Nanobody design against 3-deoxy-7-phosphoheptulonate synthase

A methionine on a loop near the N terminus marks this site on 3-deoxy-7-phosphoheptulonate synthase, an enzyme of the shikimate pathway. Beside it lies a nonpolar patch of methionine, isoleucine and proline side chains, bordered by polar loops. Every structure and every effect on binding described here is a computer prediction, and none has been measured.

Target sequence: MKEQSRMEKMMIAGPCSIESYGQAMETAKYLKSLGVKNFRGGAFKPRTSPDSFQGLGREALEIMKAVKKETGLITSTEVMDGKDIAAVYDAVDILQIGSRNMHNYTLLQTVGAQDKPIILKRGMSATMEEWIKASEYIRRAGNDNIIMCERGIRTFDTYTRNTMDIAAIPIIKNETGLPVIADPSHGTGRKELILPMSKAALAAGADGIMVEVHPQPERALSDGEQSLSFEEFRYFYREIKSRD

Starting nanobody: QVQLVESGGGLVQAGGSLRLACIASGRDFRKYDMAWFRQAPGKEREFVAAISFNGLFLYYGESVKGRFTISRDNAKNTVYLQMNRLKPEDTAVYFCAAVRAKYRDIVRPEDFDFWGQGTQVTVSS

This is the structural model for those sequences.
Amino acid sequence: MKEQSRMEKMMIAGPCSIESYGQAMETAKYLKSLGVKNFRGGAFKPRTSPDSFQGLGREALEIMKAVKKETGLITSTEVMDGKDIAAVYDAVDILQIGSRNMHNYTLLQTVGAQDKPIILKRGMSATMEEWIKASEYIRRAGNDNIIMCERGIRTFDTYTRNTMDIAAIPIIKNETGLPVIADPSHGTGRKELILPMSKAALAAGADGIMVEVHPQPERALSDGEQSLSFEEFRYFYREIKSRD
Amino acid sequence: QVQLVESGGGLVQAGGSLRLACIASGRDFRKYDMAWFRQAPGKEREFVAAISFNGLFLYYGESVKGRFTISRDNAKNTVYLQMNRLKPEDTAVYFCAAVRAKYRDIVRPEDFDFWGQGTQVTVSS
Repeated sequence: MKEQSRMEKMMIAGPCSIESYGQAMETAKYLKSLGVKNFRGGAFKPRTSPDSFQGLGREALEIMKAVKKETGLITSTEVMDGKDIAAVYDAVDILQIGSRNMHNYTLLQTVGAQDKPIILKRGMSATMEEWIKASEYIRRAGNDNIIMCERGIRTFDTYTRNTMDIAAIPIIKNETGLPVIADPSHGTGRKELILPMSKAALAAGADGIMVEVHPQPERALSDGEQSLSFEEFRYFYREIKSRD
Repeated sequence: QVQLVESGGGLVQAGGSLRLACIASGRDFRKYDMAWFRQAPGKEREFVAAISFNGLFLYYGESVKGRFTISRDNAKNTVYLQMNRLKPEDTAVYFCAAVRAKYRDIVRPEDFDFWGQGTQVTVSS
């Protein structure tokens, strides 16, 4: 599409989790130096084990405020529970609903009452119809400012953690009129696939890309194997922007 | 229902910079997609840049990409166009345009309902 060359694609980058002030601020400053405008970092982490790193919680929200103040980046984090919405709202520019909470209709209605942008990630086993209907819970609560995020679905294939549903991108844009971004970090769970899946998503009409970045991915407290190092992200970002 | 007033135009030498502002009056500015277009004498109106109502999606015409930056300040009901490394080819009347957000790409003049009167930008060699 000729109009694709005119749109500056949204790049959301940052760590899976906020692990410390130093890790977050170093990452944010590096991304800003490359021209990235949107920063992500998890404060509350949904984990399958209660013994795993749960996120820094409210401390991470204070770190996100500091990142925004120091860098001017547009910030985002996941909210998992209605009790935390006021704190998350105050701390970041964009609220994210994670894949595990796509069916949490009460939470969707609560973020729908807010006046900030919502990133709505597709559930890992959700149909496109279910995903569209989840966005309608947000809209009917009063918030039309929704960004749909394709981040891979479970299939029978075992070579990747998730299968990235590239076809959903143009379908959801056409059915909803909402912007659609892709998350290739979660989309396959394999960092070597981030670049080719990002190119595929953009060719299919994605309005942006979300990727995980960590200064030392091998030491990350969550999702290290799908996080890009700073040097890997610089190469990735150059390749995404090479024709612009 | 929305009135748009541009400012910041003028004469500048090639290689220089100008910053245009467009102040919107009326209700619900934060629900409008905003754009800049330009028109040189004898030419059709050309898309320059657009910004979505939430400020998250930015569009640029190919001839200005990398040199111009669009931004908005919803608290001030204002959209800006920062123009750097200006060329004589940038000489035109610059128009601010607005449309209530419709969740799609907005890059054609017919996509916009409200227009300002324009501000002249002249770039000398």

Numbering runs sequentially along each chain and follows no antibody scheme. The starting binder works mainly through CDR2. Its Leu56 and Phe57 cover the nonpolar patch, and Phe57 also reaches that loop methionine, the target's Met7. The backbones of binder Leu58 and Tyr60 form hydrogen bonds with those of target Glu8 and Arg6, respectively. Each round applies its swaps to the parent, the best design so far, and is judged against it.

Round 1. Y59N, in CDR2, is computed to be unfavorable. The parent's Tyr59 rests against the target's Met7, whereas the asparagine variant cannot be placed on the target with confidence. An aromatic ring gives a methionine a broad surface to lie on, which a short, polar amide probably cannot replace. The parent stays.

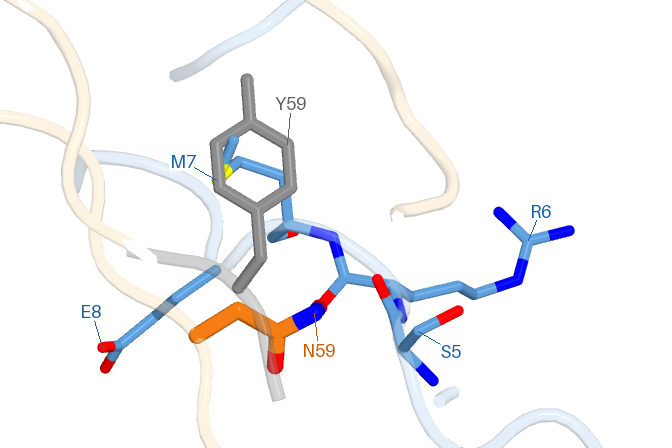
Y59N beside target Arg6, Met7 and Glu8, with the old side chain in gray, the new one in orange and the target's residues in blue. Throughout, dashed lines are the polar contacts of just the one model drawn; some don't hold up in repeat predictions, and the text doesn't count them.

Round 2. Y103W and D105K, both in CDR3, are together computed to be unfavorable and are dropped. Binder Tyr103 hydrogen-bonds to the backbone of target Asp144 and touches Gly177 and Leu178, while binder Asp105 sits near the like charge of target Asp207. Lysine might be expected to relieve that repulsion, but tryptophan adds bulk and removes the tyrosine hydroxyl. No reliable pose emerges, so neither effect can be assessed separately.

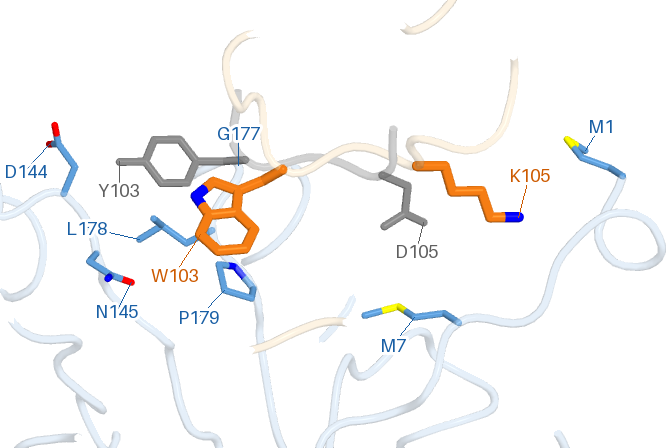
Y103W and D105K with target Met7, Asp144, Gly177, Leu178 and Pro179.

Round 3. F53W, in CDR2, is computed to be unfavorable. Phe53 lies against the target's Asn145, on a polar loop at the rim of the site, and with tryptophan the binding pose becomes uncertain. The larger ring may fit this edge poorly, although there is no dependable model to show a clash. Phe53 remains.

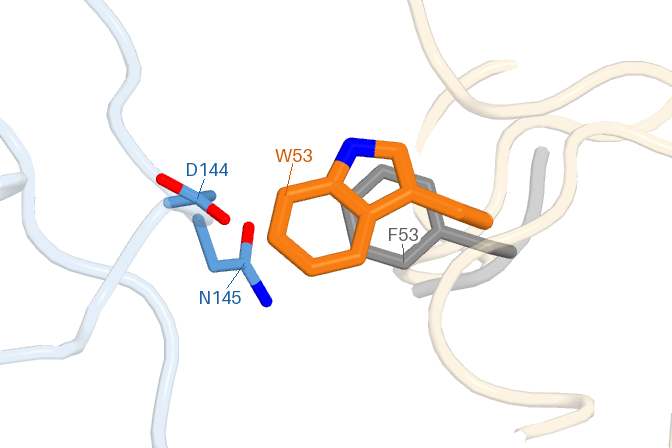
F53W next to target Asp144 and Asn145.

Round 4. F57K with L58Y gives a CDR2 that is computed to be unfavorable, and the parent is retained. Phe57 contacts target Met7, Met10, Ile147, Pro179 and Asp207, and Leu58 pairs its backbone with Glu8. The variant has no trustworthy pose. Lysine could in principle pair with Asp207, but it would bring a charge into largely nonpolar surroundings. That is a plausible cost, though the tyrosine may contribute too.

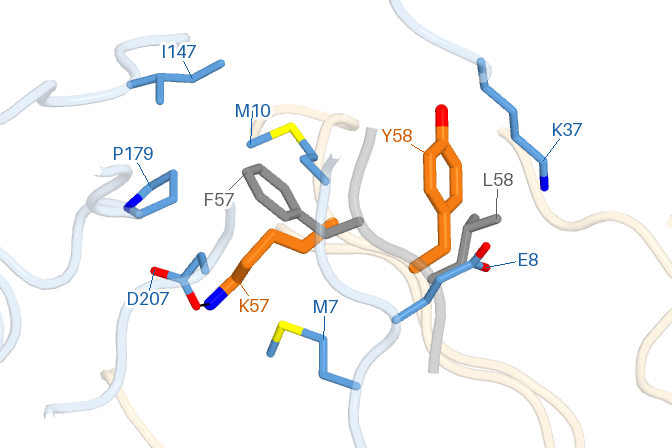
F57K and L58Y among target Met7, Glu8, Met10, Ile147, Pro179 and Asp207.

Round 5. The pairing of F53Y and L58S is computed to be unfavorable. It adds a hydroxyl to the ring that meets target Asn145 and shrinks the residue whose backbone bonds to Glu8. Serine can make the same backbone bond, but its small side chain may do less to hold CDR2 in an extended shape. Without a credible pose the cause stays open, and both swaps are set aside.

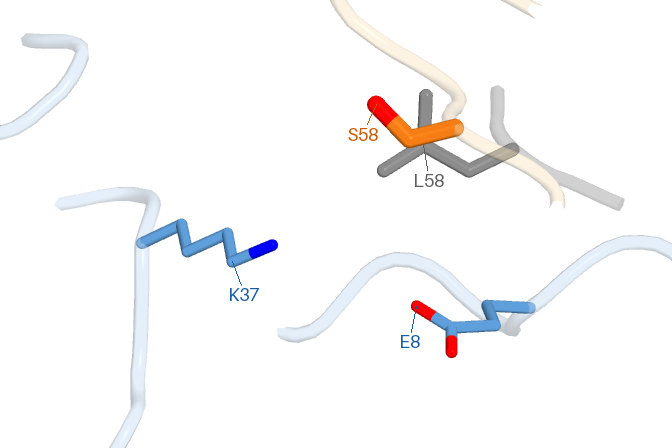
L58S near target Glu8 and Lys37.

Round 6. N54A plus L58I is computed to be unfavorable. Binder Asn54 both touches and hydrogen-bonds to target Asn145, and alanine has no side-chain group to sustain that bond. Isoleucine keeps position 58 nonpolar but branches closer to the backbone that meets Glu8. The variant does not dock convincingly, and either swap could be responsible. The parent is unchanged.

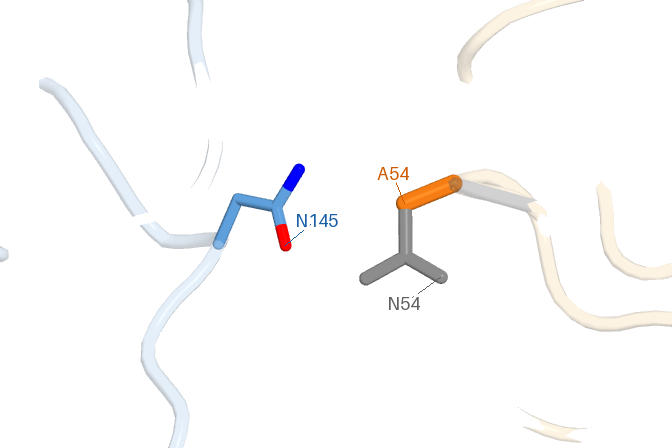
N54A beside target Asn145, with the variant laid onto the earlier design's pose.

Round 7. R30S in CDR1 and L58F in CDR2 are jointly computed to be favorable, and both enter the parent. Position 30 has no consistent contact with the target as arginine or as serine, and Phe58 makes the same backbone hydrogen bond to target Glu8 that leucine does. These contacts do not explain the gain, and neither swap can claim it alone.

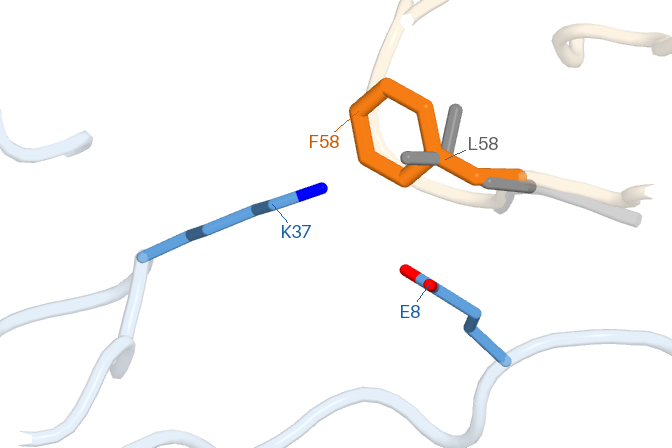
L58F with target Glu8 and Lys37.

Round 8. F57W is computed to be roughly neutral. Tryptophan keeps the current parent's contacts with target Met7, Met10, Ile147 and Pro179 and extends to Asp207. Meanwhile binder Tyr103 leaves Gly177 and Leu178, settles against Met7 and Asp207, and hydrogen-bonds to the latter. The patch appears to have room for a larger ring, but the gains and losses may cancel. The parent keeps Phe57.

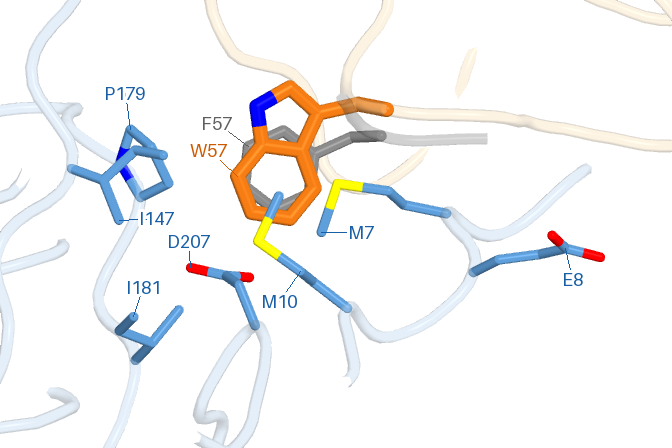
F57W among target Met7, Met10, Ile147, Pro179 and Asp207.

Round 9. At the rim of the site, F53M is computed to be unfavorable. Methionine retains the contact with target Asn145 and also touches Asp144, so the extra reach brings no benefit. Since tryptophan also fares worse than phenylalanine here, the position may prefer a rigid ring of modest size to a bulkier ring or a flexible chain. The swap is discarded.

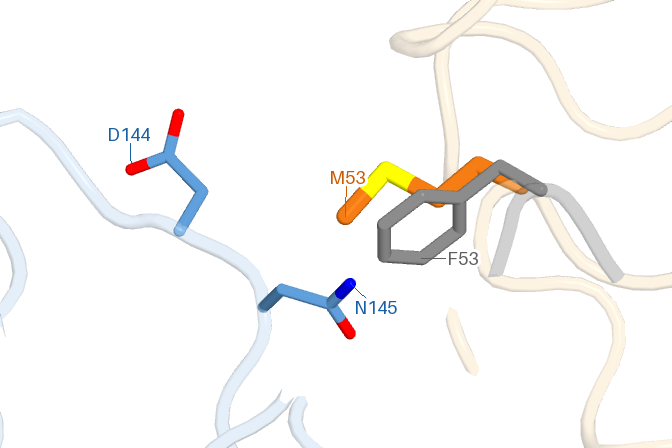
F53M against target Asp144 and Asn145.

Round 10. F58N and Y59Q are computed to be strongly unfavorable as a pair, and neither is kept. In the parent, Phe58 bonds to the backbone of target Glu8 and Tyr59 leans on Met7. With both rings replaced by amides, no clear pose is found. The result agrees with round 1 in suggesting that Met7 is poorly served by an amide at position 59, but the share due to position 58 is unknown.

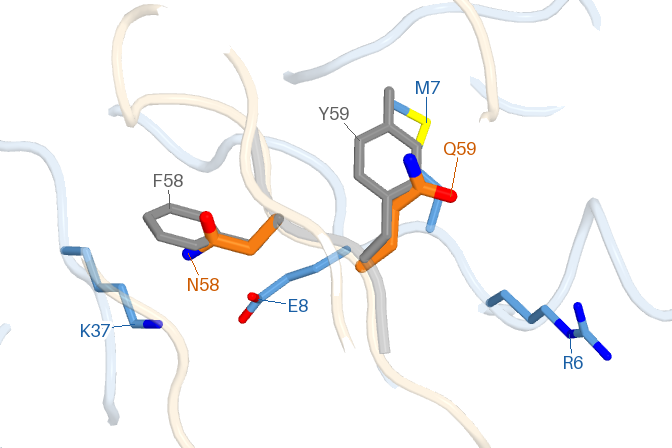
F58N and Y59Q along target Arg6, Met7, Glu8 and Lys37.

Round 11. Combining L56M in CDR2 with Y103L in CDR3 is computed to be highly unfavorable. Binder Leu56 nestles among target Met10, Ile74, Ile94 and Pro117, and Tyr103 now lies along Gly177, Leu178 and Pro179. The variant's placement is unresolved. Methionine may fill the hollow less snugly than branched leucine, and leucine at 103 offers no polar group to a spot near Asp207. Both explanations are conjecture, and the parent stands.

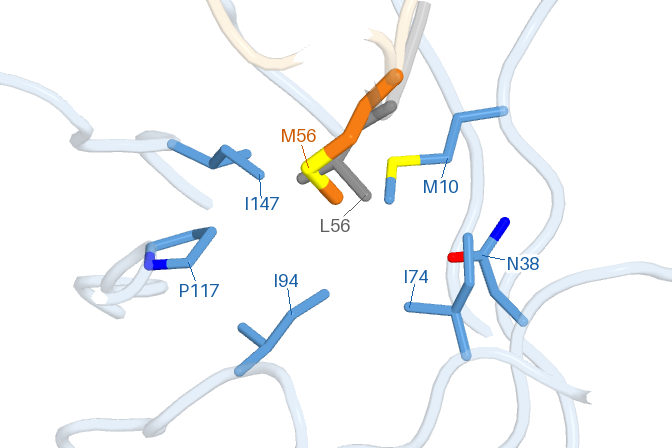
L56M among target Met10, Ile74, Ile94 and Pro117.

Round 12. F57W, this time with A101G in CDR3, is computed to be favorable, and the pair is carried forward. Trp57 again adds target Asp207 to the contacts phenylalanine makes, while position 101 has no lasting target contact before or after. The pose shifts, bringing binder Phe58 against target Lys37 and Tyr59 against Arg6. Binder Tyr103 loses Gly177, and framework Glu46 approaches the like charge of target Glu3. Because F57W alone is neutral on the same parent, the gain appears to need the glycine, perhaps because it lets CDR3 relax around the larger ring. A101G is not tested without Trp57.

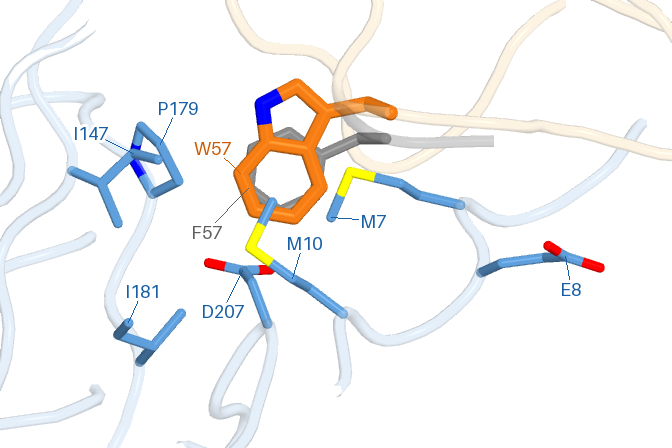
F57W with target Met7, Met10, Ile147, Pro179 and Asp207 around it.

Round 13. N54R and G55E, neighbors in CDR2, are computed to be very unfavorable together and are not adopted. Asn54 provides the hydrogen bond to target Asn145, and Gly55 only grazes target Ile74. The variant yields no dependable pose. Long, charged side chains may crowd this turn or upset a backbone shape that relies on glycine. As in round 6, Asn54 is replaced alongside another residue, so its own importance is not established.

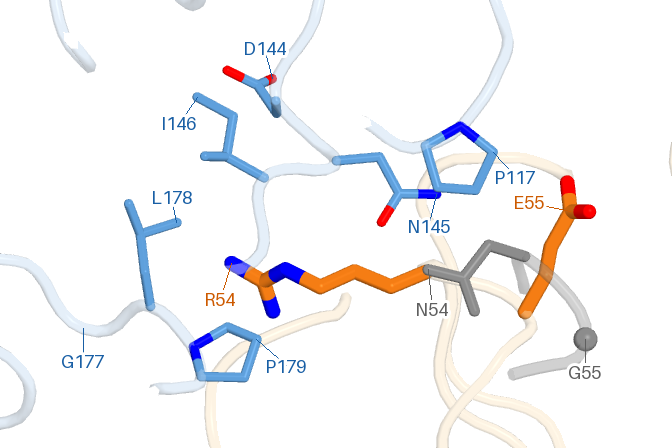
N54R and G55E near target Pro117, Asp144, Asn145 and Pro179.

Round 14. Y103N is computed to be favorable and becomes part of the parent. By now Tyr103 touches target Met7, Leu178, Pro179 and Asp207 and hydrogen-bonds to Asp207. Asparagine keeps that bond and the contacts with Leu178 and Pro179 while giving up the other packing. Elsewhere, binder Lys31 gains a salt bridge with target Asp144, and Trp57 gains a hydrogen bond to the backbone of Asp207. A compact polar residue may leave the neighboring side chains room to settle. This reading fits the poor showing of tryptophan and leucine at 103, although both came with other swaps on earlier parents.

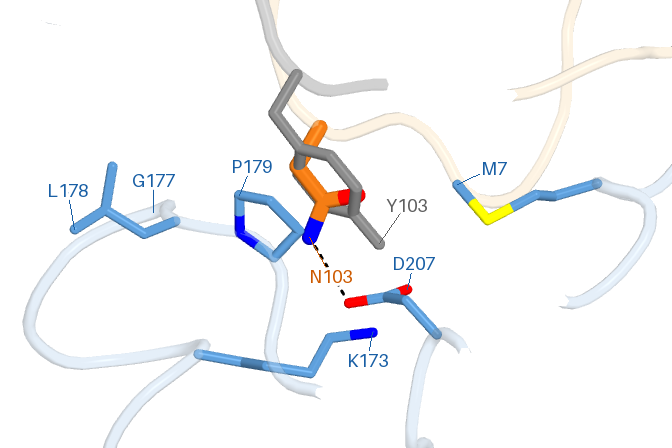
Y103N with target Met7, Leu178, Pro179 and Asp207.

Round 15. F58L with I106N, in CDR2 and CDR3 respectively, is computed to be sharply unfavorable, so the parent holds. Phe58 pairs with the backbone of target Glu8 and lies against Lys37, while Ile106 merely brushes target Ser5 and Arg6. The variant cannot be positioned reliably. Leucine supports the Glu8 bond in the starting design, so it is not inherently incompatible. The cost could come from losing the ring on Lys37, from a structural role of Ile106, or from both.

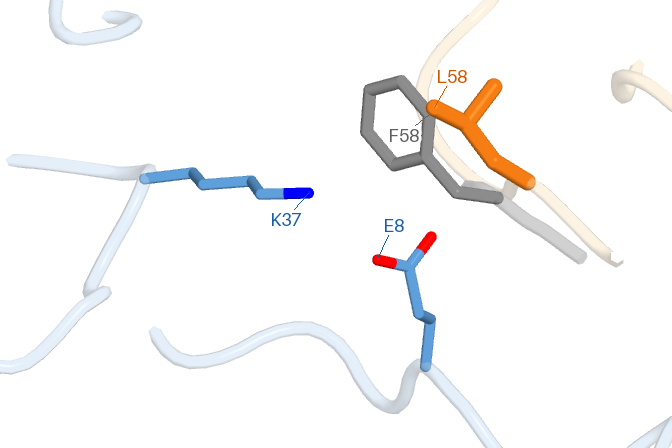
F58L beside target Glu8 and Lys37.

The best design overall is the one from round 14, carrying R30S, F57W, L58F, A101G and Y103N. It is computed to be far more favorable than the start, and its modelled interface is of moderate confidence.

Final nanobody: QVQLVESGGGLVQAGGSLRLACIASGRDFSKYDMAWFRQAPGKEREFVAAISFNGLWFYYGESVKGRFTISRDNAKNTVYLQMNRLKPEDTAVYFCAAVRGKNRDIVRPEDFDFWGQGTQVTVSS

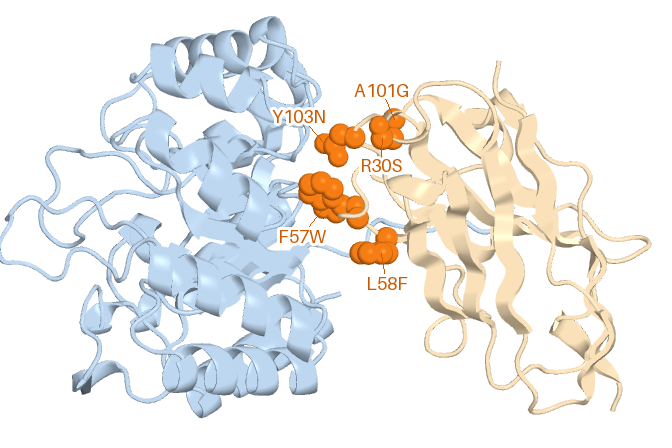
The whole final complex, with the target in pale blue, the binder in pale orange and the side chains that differ from the start as orange spheres.

The predictions favor a nonpolar CDR2 center. Binder Leu56 sits among target Met10, Ile74, Ile94 and Pro117, and an aromatic residue at 57 spans Met7, Met10, Ile147 and Pro179, with tryptophan paying off in the company of Gly101. The target's N-terminal loop takes backbone hydrogen bonds, at Glu8 from binder Phe58, at Met7 from Asp105 and at Ser5 from Val107. Rings at 58 and 59 cover target Lys37, Arg6 and Met7.

Around the rim, the models favor Phe53 and Asn54 against target Asn145 and a small hydrogen-bonding side chain at 103 facing Asp207. Salt bridges join binder Lys31 to target Asp144 and binder Asp105 to target Lys173, so Asp105 may be useful despite its nearness to Asp207. The predictions disfavor tryptophan or methionine at 53 and an amide at 59. They also caution against charges at 54, 55 or 57 and small polar residues at 58 or 106, though that evidence comes only from paired swaps.